# Side-chain swaps in a nanobody against L-rhamnose mutarotase

The target is L-rhamnose mutarotase from an unclassified Microbacterium.

Target sequence: MSTVVEGYRTRLRHGAAERYARTHARIPEHLHAALTRCGLVRWRIWVDGETVFHVIETRDGRERMVERMSALPQVDPAWDAAIAALVDDDPDGSAPLPLVWDSILG

Starting nanobody, numbered sequentially along the chain: QVQLVESGGGLVQAGGSLRLSCAASGFTSVPLLMAWYRQAPGKEREWVAAIYLFNNFQKYADSVKGRFTISRDNAKNTVYLQMNSLKPEDTAVYYCYVRTSDRYWGQGTQVTVSA

Co-folded model of the target and the binder:
């Protein structure tokens, strides 16, 4: 069963990196469960200064996972607000990262 | 093909209200976010409000918090901007914006707020 792995980056507000890392030390169980039901397999996050790098693995693509999540009532409004307070104000600060090389596929 | 059609702009006195609509069609991929930007004469286009499809979270620029409300109608793939307590500084061309893997912009609708 093949999965889909995608990279993207987001930006944090100035000085938010430590708080962002601490906040992700414990993800609410119900949020994690909802993500898994919607197709999440593995989500890895790295922080470098105010830049956050994401590698996300899903059953059938991030877009399909987003579609399923969007059909649910907001899963954790308090979590969403806490993260939004740490992320840069520009709502379009998320950028997909093109895959430039894969050691298996070339 | 993707089309974004804005409506609802116009001339209004300060303190008044307007409701902008953006009908989106032709998407082959699920949007990540839908937003409104604005551009005043001689200024760069700036973000006003956004709604993220992932969690339906709404976000606003500080200059409009408490006065503007973004919403969307999932069934009609339409995003709205309710603008209350309008000020002359809100005068701008307002653009509907949709982000998928690509960026899509509407044609813009003029909002003019007179003193």
């Amino acid at each position: 069963m093949s999965t889909v792995v995608e990279g993207y980056r987001t930006r944090l507000r100035h000085g938010a990196a430590e708080r962002y890392a601490r906040t992700h030390a414990r993800i609410p169980e119900h949020l994690h469960a909802a993500l898994t039901r919607c197709g999440l397999v593995r989500w890895r996050i790295w922080v470098d200064g105010e830049t956050v790098f994401h590698v996300i693995e899903t059953r059938d693509g991030r877009e399909r996972m987003v579609e399923r999540m969007s059909a649910l009532p907001q899963v954790d409004p308090a979590w969403d607000a806490a993260i939004a307070a740490l992320v840069d104000d520009d709502p379009d600060g998320s950028a997909p990262l093109p895959l430039v090389w894969d050691s298996i596929l070339g | 093909q993707v089309q974004l059609v804005e409506s609802g702009g116009g001339l209004v006195q300060a303190g008044g209200s307007l409701r902008l609509s953006c009908a989106a069609s032709g998407f082959t991929s699920v949007p990540l976010l839908m937003a409104w930007y604005r551009q005043a004469p001689g200024k760069e286009r700036e973000w006003v409000a956004a709604i993220y499809l992932f969690n339906n979270f709404q976000k606003y620029a500080d200059s409009v918090k408490g006065r503007f409300t973004i919403s969307r109608d999932n069934a009609k793939n339409t995003v709205y901007l309710q603008m209350n307590s309008l000020k002359p500084e809100d005068t701008a061309v307002y653009y509907c914006y949709v982000r998928t893997s690509d960026r899509y912009w509407g044609q813009g609708t003029q909002v003019t707020v007179s003193a």

Every structure and binding effect described here is computed, and none has been measured.

## Asn56Thr/Lys59Tyr/Ser101Tyr

Once Asn56Thr/Lys59Tyr/Ser101Tyr is introduced, the nanobody is predicted to bind far more weakly than its parent, meaning the best design so far. In the parent, binder Asn56 and Lys59 hydrogen-bond to the backbone of target Ser70 and Asp88, respectively, while binder Ser101 only grazes target Pro96. The mutant cannot be placed reliably on the target, plausibly because it gives up those bonds. The starting design remains the parent.

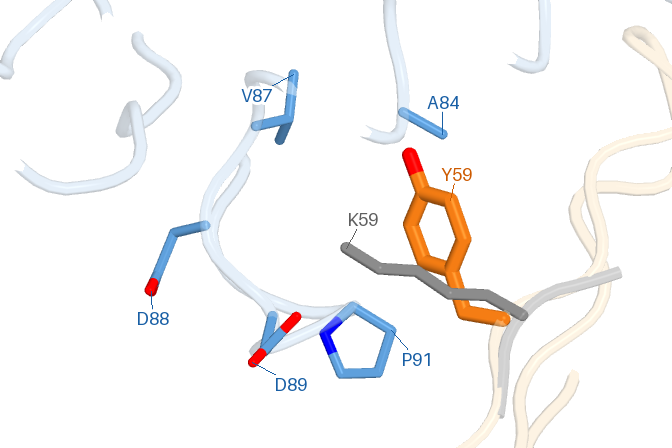
Lys59Tyr laid onto the parent's pose near target Asp88, Asp89 and Pro91, with the old side chain gray, the new one orange and target residues blue. Each close-up shows one of several predicted models, with close polar atoms joined by dashes; a bond that most other predictions lack is treated as absent in the text.

## Phe54His/Asn56Val/Arg99His

In predicted binding, Phe54His/Asn56Val/Arg99His is severely impaired. The parent's Phe54 rests on a hydrophobic patch of target Leu35, Trp43, Val66 and Met69, and its Arg99 forms a salt bridge with target Asp92. Histidine is more polar than phenylalanine and, unlike arginine, mostly neutral, while valine lacks the hydrogen-bonding amide of binder Asn56. No dependable complex emerges, and any of these changes could be responsible.

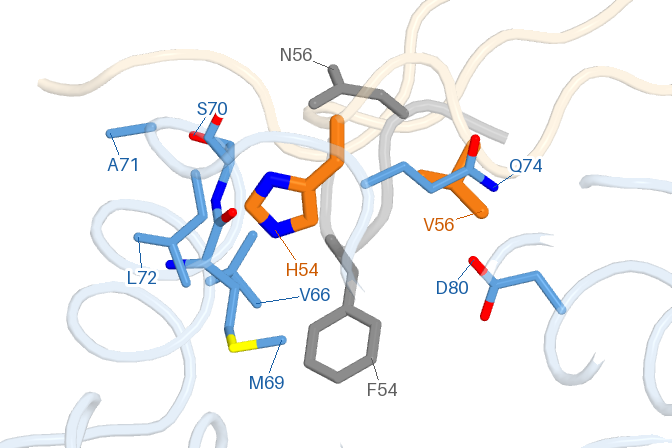
Phe54His and Asn56Val laid onto the parent's pose, with target Val66, Met69 and Ser70.

## Phe54Gln/Asn55Asp/Arg103Ile

Versus the parent, Phe54Gln/Asn55Asp/Arg103Ile is expected to be much the weaker binder. Its position on the target is uncertain, so the old contacts are the only guide. Glutamine brings a polar group to the hydrophobic patch, Asp55 puts a negative charge where binder Asn55 hydrogen-bonds to target Asp80, and isoleucine cannot keep the salt bridge from binder Arg103 to target Asp92.

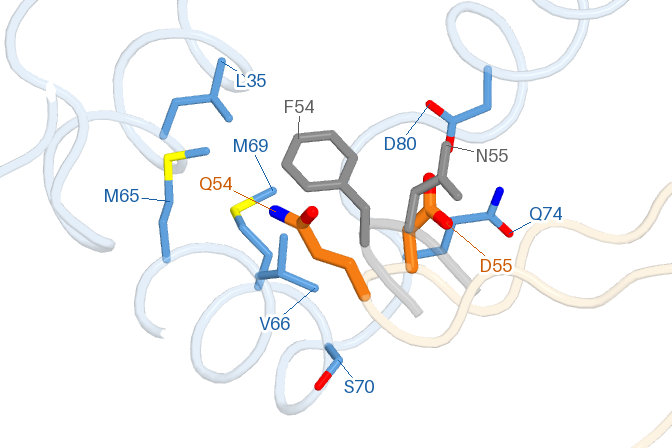
Phe54Gln and Asn55Asp laid onto the parent's pose, with target Leu35, Val66, Met69 and Asp80.

## Val30Arg/Lys59Ile

For Val30Arg/Lys59Ile, the prediction is far looser binding than the parent's. Binder Val30, in the CDR1 loop, lies against target Glu67, so arginine looks like a reasonable charge match. Isoleucine at binder position 59, however, cannot donate lysine's hydrogen bond to the backbone of target Asp88. The mutant finds no clear binding position, leaving each swap's share of the damage unknown.

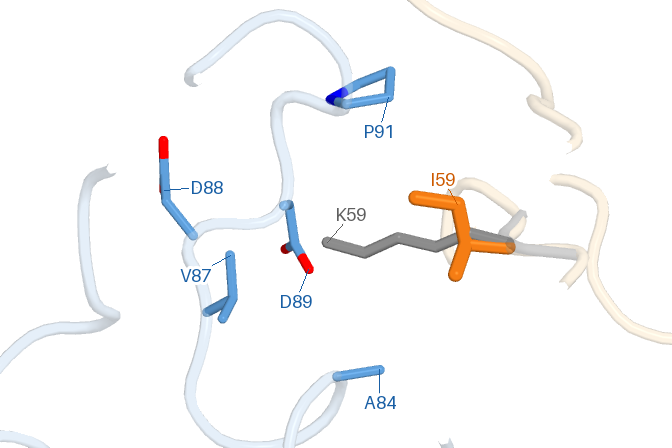
Lys59Ile laid onto the parent's pose, with target Asp88, Asp89 and Pro91.

## Tyr97Asp/Arg99Glu

Assessed by prediction, Tyr97Asp/Arg99Glu greatly underperforms the parent. Both original residues reach from the binder's CDR3 loop to target Asp92, Tyr97 with a hydrogen bond and Arg99 with a salt bridge. The swaps would confront that carboxylate with more negative charge. Repulsion is a likely reason why no convincing complex forms in the model.

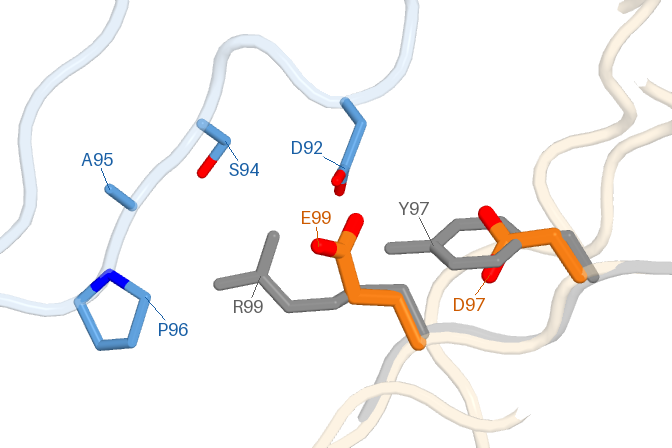
Tyr97Asp and Arg99Glu laid onto the parent's pose, with target Asp92 and Ser94.

## Val30Arg/Ser101Asn

With Val30Arg/Ser101Asn in place, the nanobody becomes a weaker binder in the prediction. Yet binder Arg30 makes a salt bridge with target Glu67 and a backbone hydrogen bond to target Glu63, and binder Asn101 settles against target Pro96. One possible cost is that binder Arg103 now lies near the like-charged target Arg9. Attractive new contacts do not guarantee a better design.

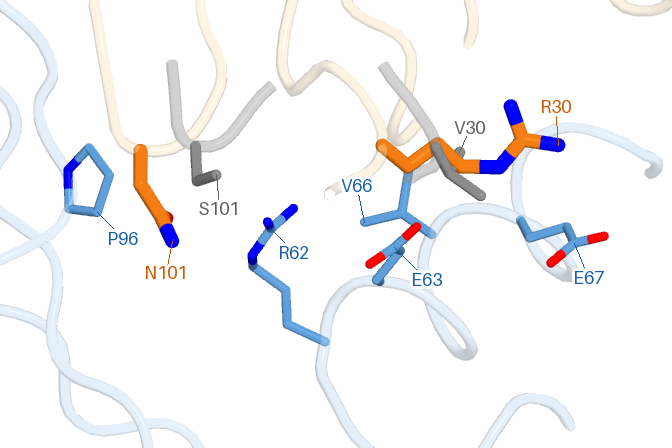
Val30Arg and Ser101Asn with target Glu63, Glu67 and Pro96.

## Phe54Leu/Phe57Tyr

Predicted binding improves with Phe54Leu/Phe57Tyr, which becomes the new parent. Binder Leu54 keeps contact with target Val66 and Met69, though it no longer reaches Leu35 or Trp43. Binder Tyr57 covers target Asp80, Ala81 and Ala84 as phenylalanine does, and binder Asn56 gains a hydrogen bond to the backbone of target Leu72. The smaller leucine may let the CDR2 loop seat better, but neither swap can take the credit alone.

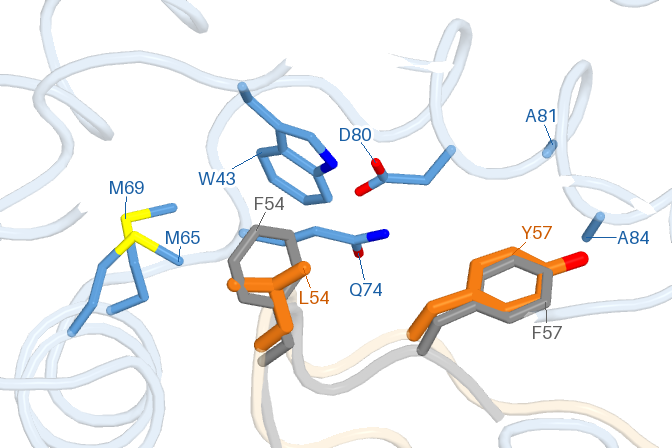
Phe54Leu and Phe57Tyr with target Trp43, Met69, Asp80, Ala81 and Ala84.

## Val30Arg/Leu53Ser/Lys59His

Against the new parent, Val30Arg/Leu53Ser/Lys59His is predicted to be a far weaker binder. The parent's Val30 touches target Glu63 and Glu67, its Leu53 leans on target Ser70, and its Lys59 bonds to the backbone of target Asp88 and Asp89. Serine offers less packing surface and histidine lacks lysine's reach, which may explain why the mutant has no trustworthy placement.

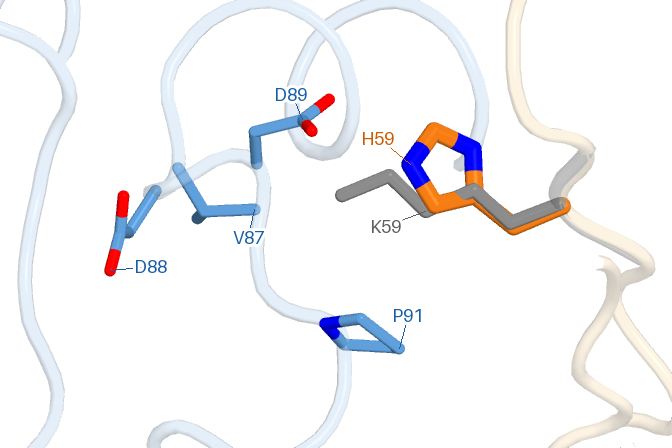
Lys59His laid onto the parent's pose, with target Asp88, Asp89 and Pro91.

## Asn56Phe/Arg99Asn/Arg103Asn

The computed outcome for Asn56Phe/Arg99Asn/Arg103Asn is a much looser binder. Phenylalanine cannot reproduce the hydrogen bonds from binder Asn56 to the backbone of target Ser70 and Leu72. The new asparagines are short and neutral, so they cannot form the arginines' salt bridges to target Asp92. Polar anchors disappear from separate parts of the interface, and the model settles on no clear arrangement.

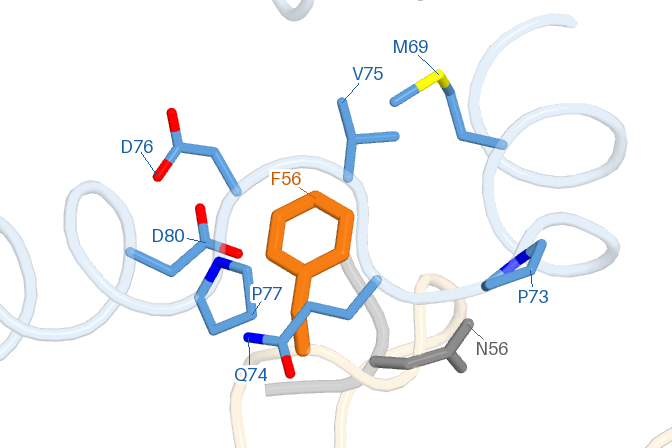
Asn56Phe laid onto the parent's pose, with target Met69, Gln74 and Asp80.

## Val30Tyr/Tyr52Leu/Asn56Leu

When modelled, Val30Tyr/Tyr52Leu/Asn56Leu falls far short of the parent. The nanobody shifts, and its Tyr30 keeps contact with target Glu63 but not Glu67. Binder Tyr52 lies against target Pro91 and bonds to its backbone, whereas Leu52 merely brushes target Val87 and Ser94. Binder Leu56 trades backbone hydrogen bonds for contact with target Val66 and Met69, while binder Leu32 and Leu54 lose Val66. The original polar contacts probably help hold the loops in register.

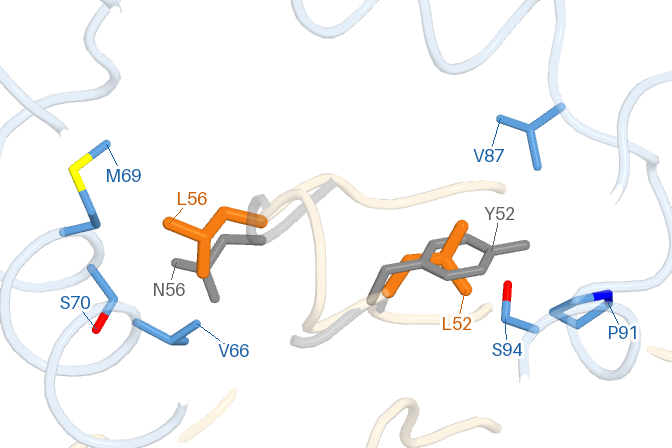
Tyr52Leu and Asn56Leu, with the parent laid onto the new pose, near target Val66, Met69 and Pro91.

## Ser29Lys/Arg99Ser

Introducing Ser29Lys/Arg99Ser weakens predicted binding. Binder Lys29 touches target Glu63 but neither keeps serine's hydrogen bond nor forms a salt bridge. Binder Ser99 makes no lasting contact, giving up arginine's salt bridge to target Asp92 and its bond to the backbone of target Ser94. A positive charge added elsewhere apparently does not replace a well-positioned one.

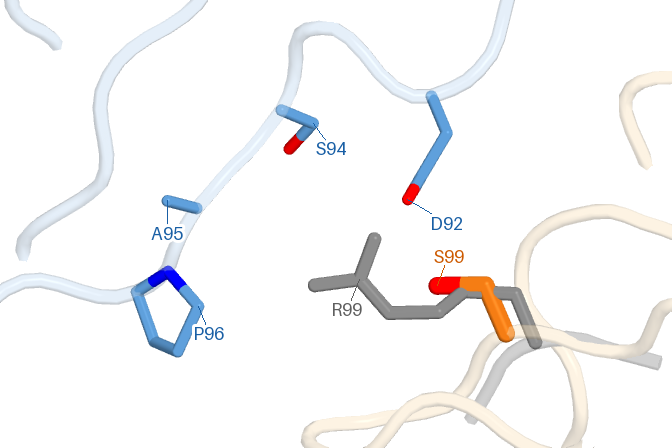
Arg99Ser with target Asp92, Ser94, Ala95 and Pro96.

## Asn55Lys/Gln58Pro

As for binding, Asn55Lys/Gln58Pro is predicted to be badly impaired. Lysine might seem a good partner for target Asp80, but it may be too long for the spot where binder Asn55 hydrogen-bonds. Binder Gln58 has no persistent target contact, although proline there removes a backbone NH and could distort CDR2. Without a reliable structure for the complex, both ideas remain guesses.

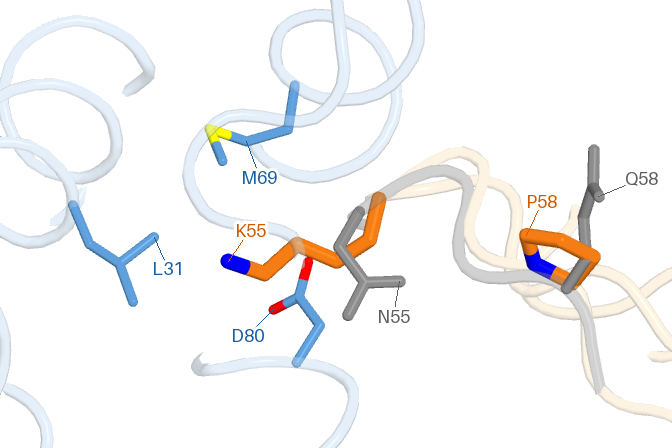
Asn55Lys and Gln58Pro laid onto the parent's pose, with target Leu31, Met69 and Asp80.

## Leu53Met/Tyr57Phe/Gln58Thr

Compared with the parent, Leu53Met/Tyr57Phe/Gln58Thr is expected to bind far more weakly. Binder Met53 only skims target Val66 and Ser70, Phe57 retains tyrosine's packing partners, and Thr58 has no steady partner. Despite some new contacts elsewhere, binder Ser29, Leu32 and Asn56 lose their links to target Glu63, Val66 and Leu72, respectively. These conservative swaps may disturb how the loops sit, though the contacts do not fully explain so large a drop.

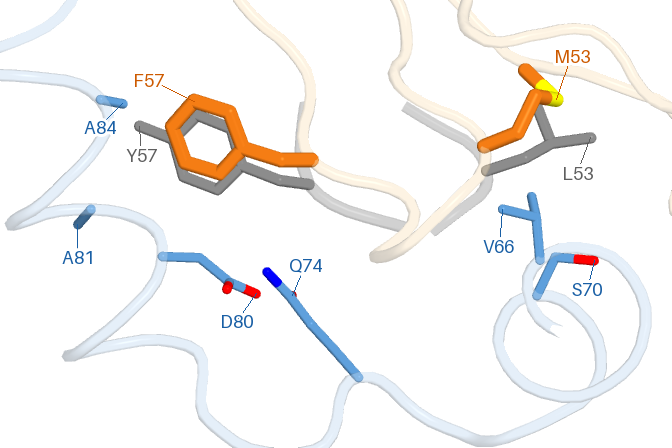
Leu53Met and Tyr57Phe with target Val66, Ser70, Asp80 and Ala84.

## Leu32Met/Leu33Val

The prediction for Leu32Met/Leu33Val is binding about on par with the parent, which stays in place. Binder Met32 keeps contact with target Val66 and extends to Arg62 and Glu63. The shorter binder Val33 still meets target Pro91 but loses Asp92. The gain and loss may cancel, or both positions may simply tolerate these hydrophobic replacements.

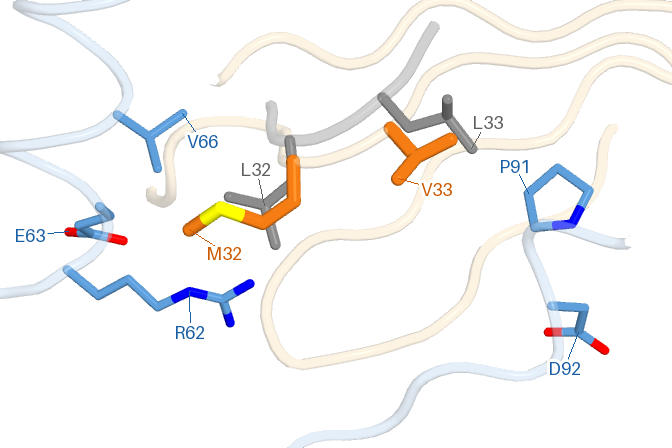
Leu32Met and Leu33Val with target Arg62, Glu63, Val66, Pro91 and Asp92.

## Ser29Gly/Pro31Ile/Met34Leu

In predicted binding, Ser29Gly/Pro31Ile/Met34Leu outperforms the parent and takes its place. The contacts do not readily explain why. Binder Gly29 loses the hydrogen bond to target Glu63, binder Ile31 grazes target Val66 just as proline does, and position 34 has no regular target contact either way. Binder Lys59 is no longer near the like-charged target Arg13, but binder Arg99 loses its bond to target Ser94. A more suitable CDR1 shape is one possibility.

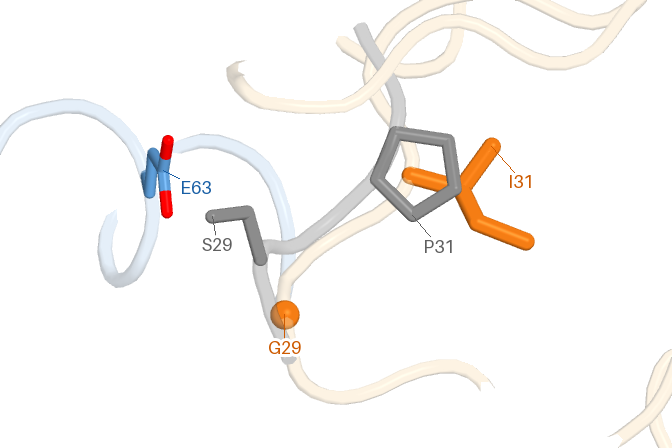
Ser29Gly and Pro31Ile with target Glu63.

## Val30Thr/Tyr57Leu/Gln58Thr

Once it carries Val30Thr/Tyr57Leu/Gln58Thr, the nanobody is predicted to be a far weaker binder. Its Thr30 preserves valine's contacts with target Glu63 and Glu67, but its Leu57 touches only target Asp80, leaving Ala81 and Ala84. A flat ring may cover this helix better. However, Gln58Thr also accompanies Tyr57Phe in an earlier poor mutant, so it could contribute to both losses.

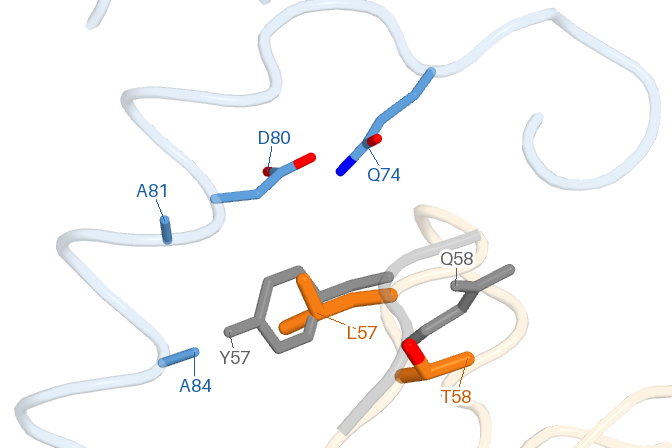
Tyr57Leu and Gln58Thr with target Asp80, Ala81 and Ala84.

## Leu53Glu/Asn55Thr

Modelled binding is greatly impaired in Leu53Glu/Asn55Thr. Glutamate puts a charge where binder Leu53 rests on target Ser70, which could carry a cost in shedding water. Threonine is polar, but it may not reach target Asp80 as binder Asn55 does. The complex is too uncertain to confirm either explanation.

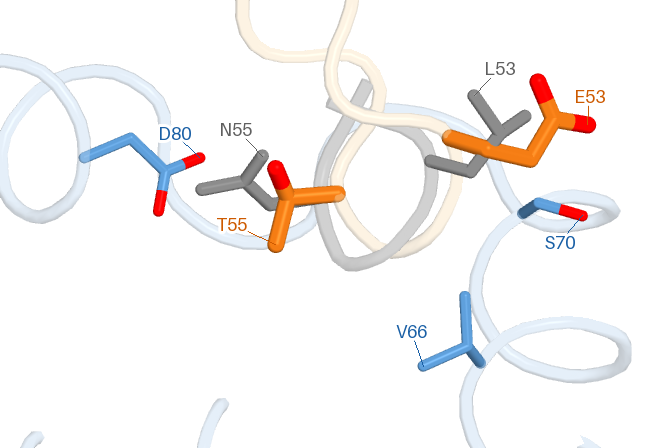
Leu53Glu and Asn55Thr laid onto the parent's pose, with target Val66, Ser70 and Asp80.

## Ile31Trp/Lys59His

Next to the parent, Ile31Trp/Lys59His is predicted to be by far the weaker binder. Tryptophan adds bulk where binder Ile31 scarcely meets target Val66, and histidine probably cannot maintain the bonds from binder Lys59 to the backbone of target Asp88 and Asp89. Like every earlier mutant lacking Lys59, this one has no well-defined placement, which implicates the lysine without isolating it.

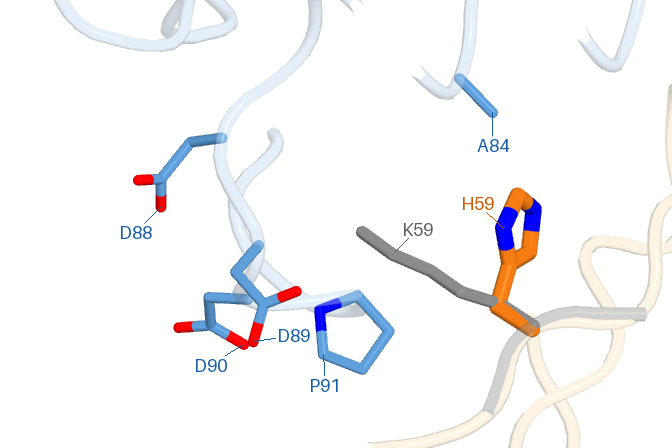
Lys59His laid onto the parent's pose, with target Asp88, Asp89 and Asp90.

## Leu53Ile/Leu54Ile

For Leu53Ile/Leu54Ile, the expected result is much looser binding, and the parent is kept. The nanobody shifts: its Ile53 loses target Ser70, and its Ile54 meets target Pro96 and Pro98 instead of Val66 and Met69. Binder Val30 and Leu32 also leave their partners, while framework Tyr37 gains a hydrogen bond to target Asp90. Isoleucine matches leucine in size but branches closer to the backbone, so shape seems to matter here beyond hydrophobicity.

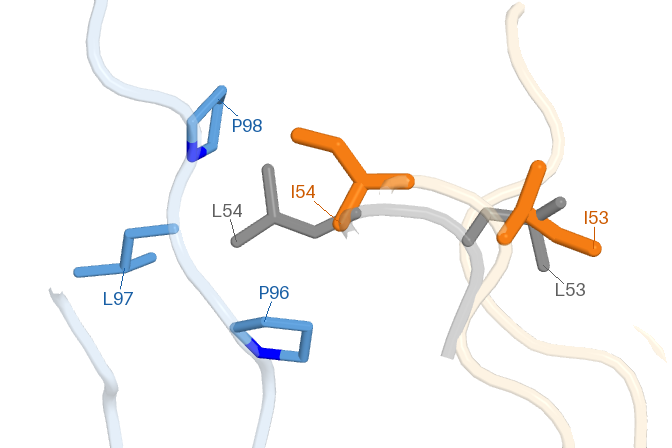
Leu53Ile and Leu54Ile, with the parent laid onto the new pose, near target Pro96, Leu97 and Pro98.

## The resulting design

The best design carries Ser29Gly/Pro31Ile/Met34Leu/Phe54Leu/Phe57Tyr. It is predicted to bind far better than the starting nanobody, and its interface is modelled with confidence.

Final sequence: QVQLVESGGGLVQAGGSLRLSCAASGFTGVILLLAWYRQAPGKEREWVAAIYLLNNYQKYADSVKGRFTISRDNAKNTVYLQMNSLKPEDTAVYYCYVRTSDRYWGQGTQVTVSA

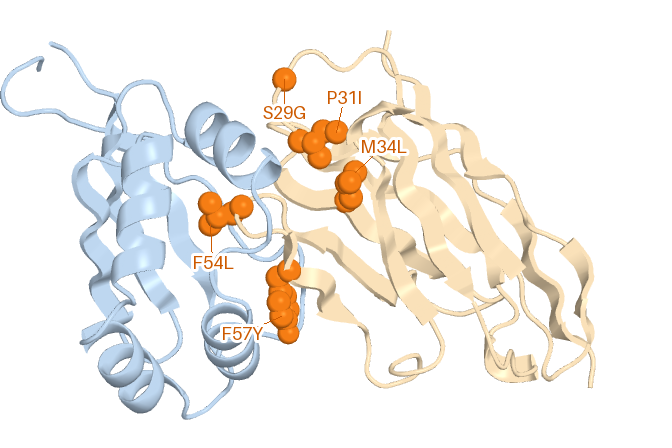
The whole final complex, with the target pale blue, the binder pale orange and side chains that differ from the start as orange spheres.

## What this target wants from a binder

Every mutant combines swaps, so preferences at single positions are inferences. In CDR2, the predictions favor binder leucines at 53 and 54 against target Val66, Met69 and Ser70, together with tyrosine at 57 over target Asp80, Ala81 and Ala84. They also favor precisely placed hydrogen bonds: binder Asn55 to target Asp80, binder Asn56 to the backbone of target Ser70 and Leu72, and binder Lys59 to the backbone of target Asp88 and Asp89.

Along the target's acidic loop, the favored design sets binder Trp47, Ala50 and Tyr52 around target Pro91. It meets target Asp92 with the hydroxyl of binder Tyr97 and the positive charges of Arg99 and Arg103. CDR1 appears to offer more room for change, accepting the combined swaps at 29, 31 and 34 and hydrophobic replacements at 32 and 33, although no mutant that replaces Val30 keeps up with its parent.

The predictions disfavor mutants that put acids opposite target Asp80 or Asp92, polar or beta-branched residues at binder positions 53 and 54, or substitutes for the hydrogen-bonding and salt-bridging residues above. Binder Gln58 is also safer left alone, even though it has no steady partner on the target.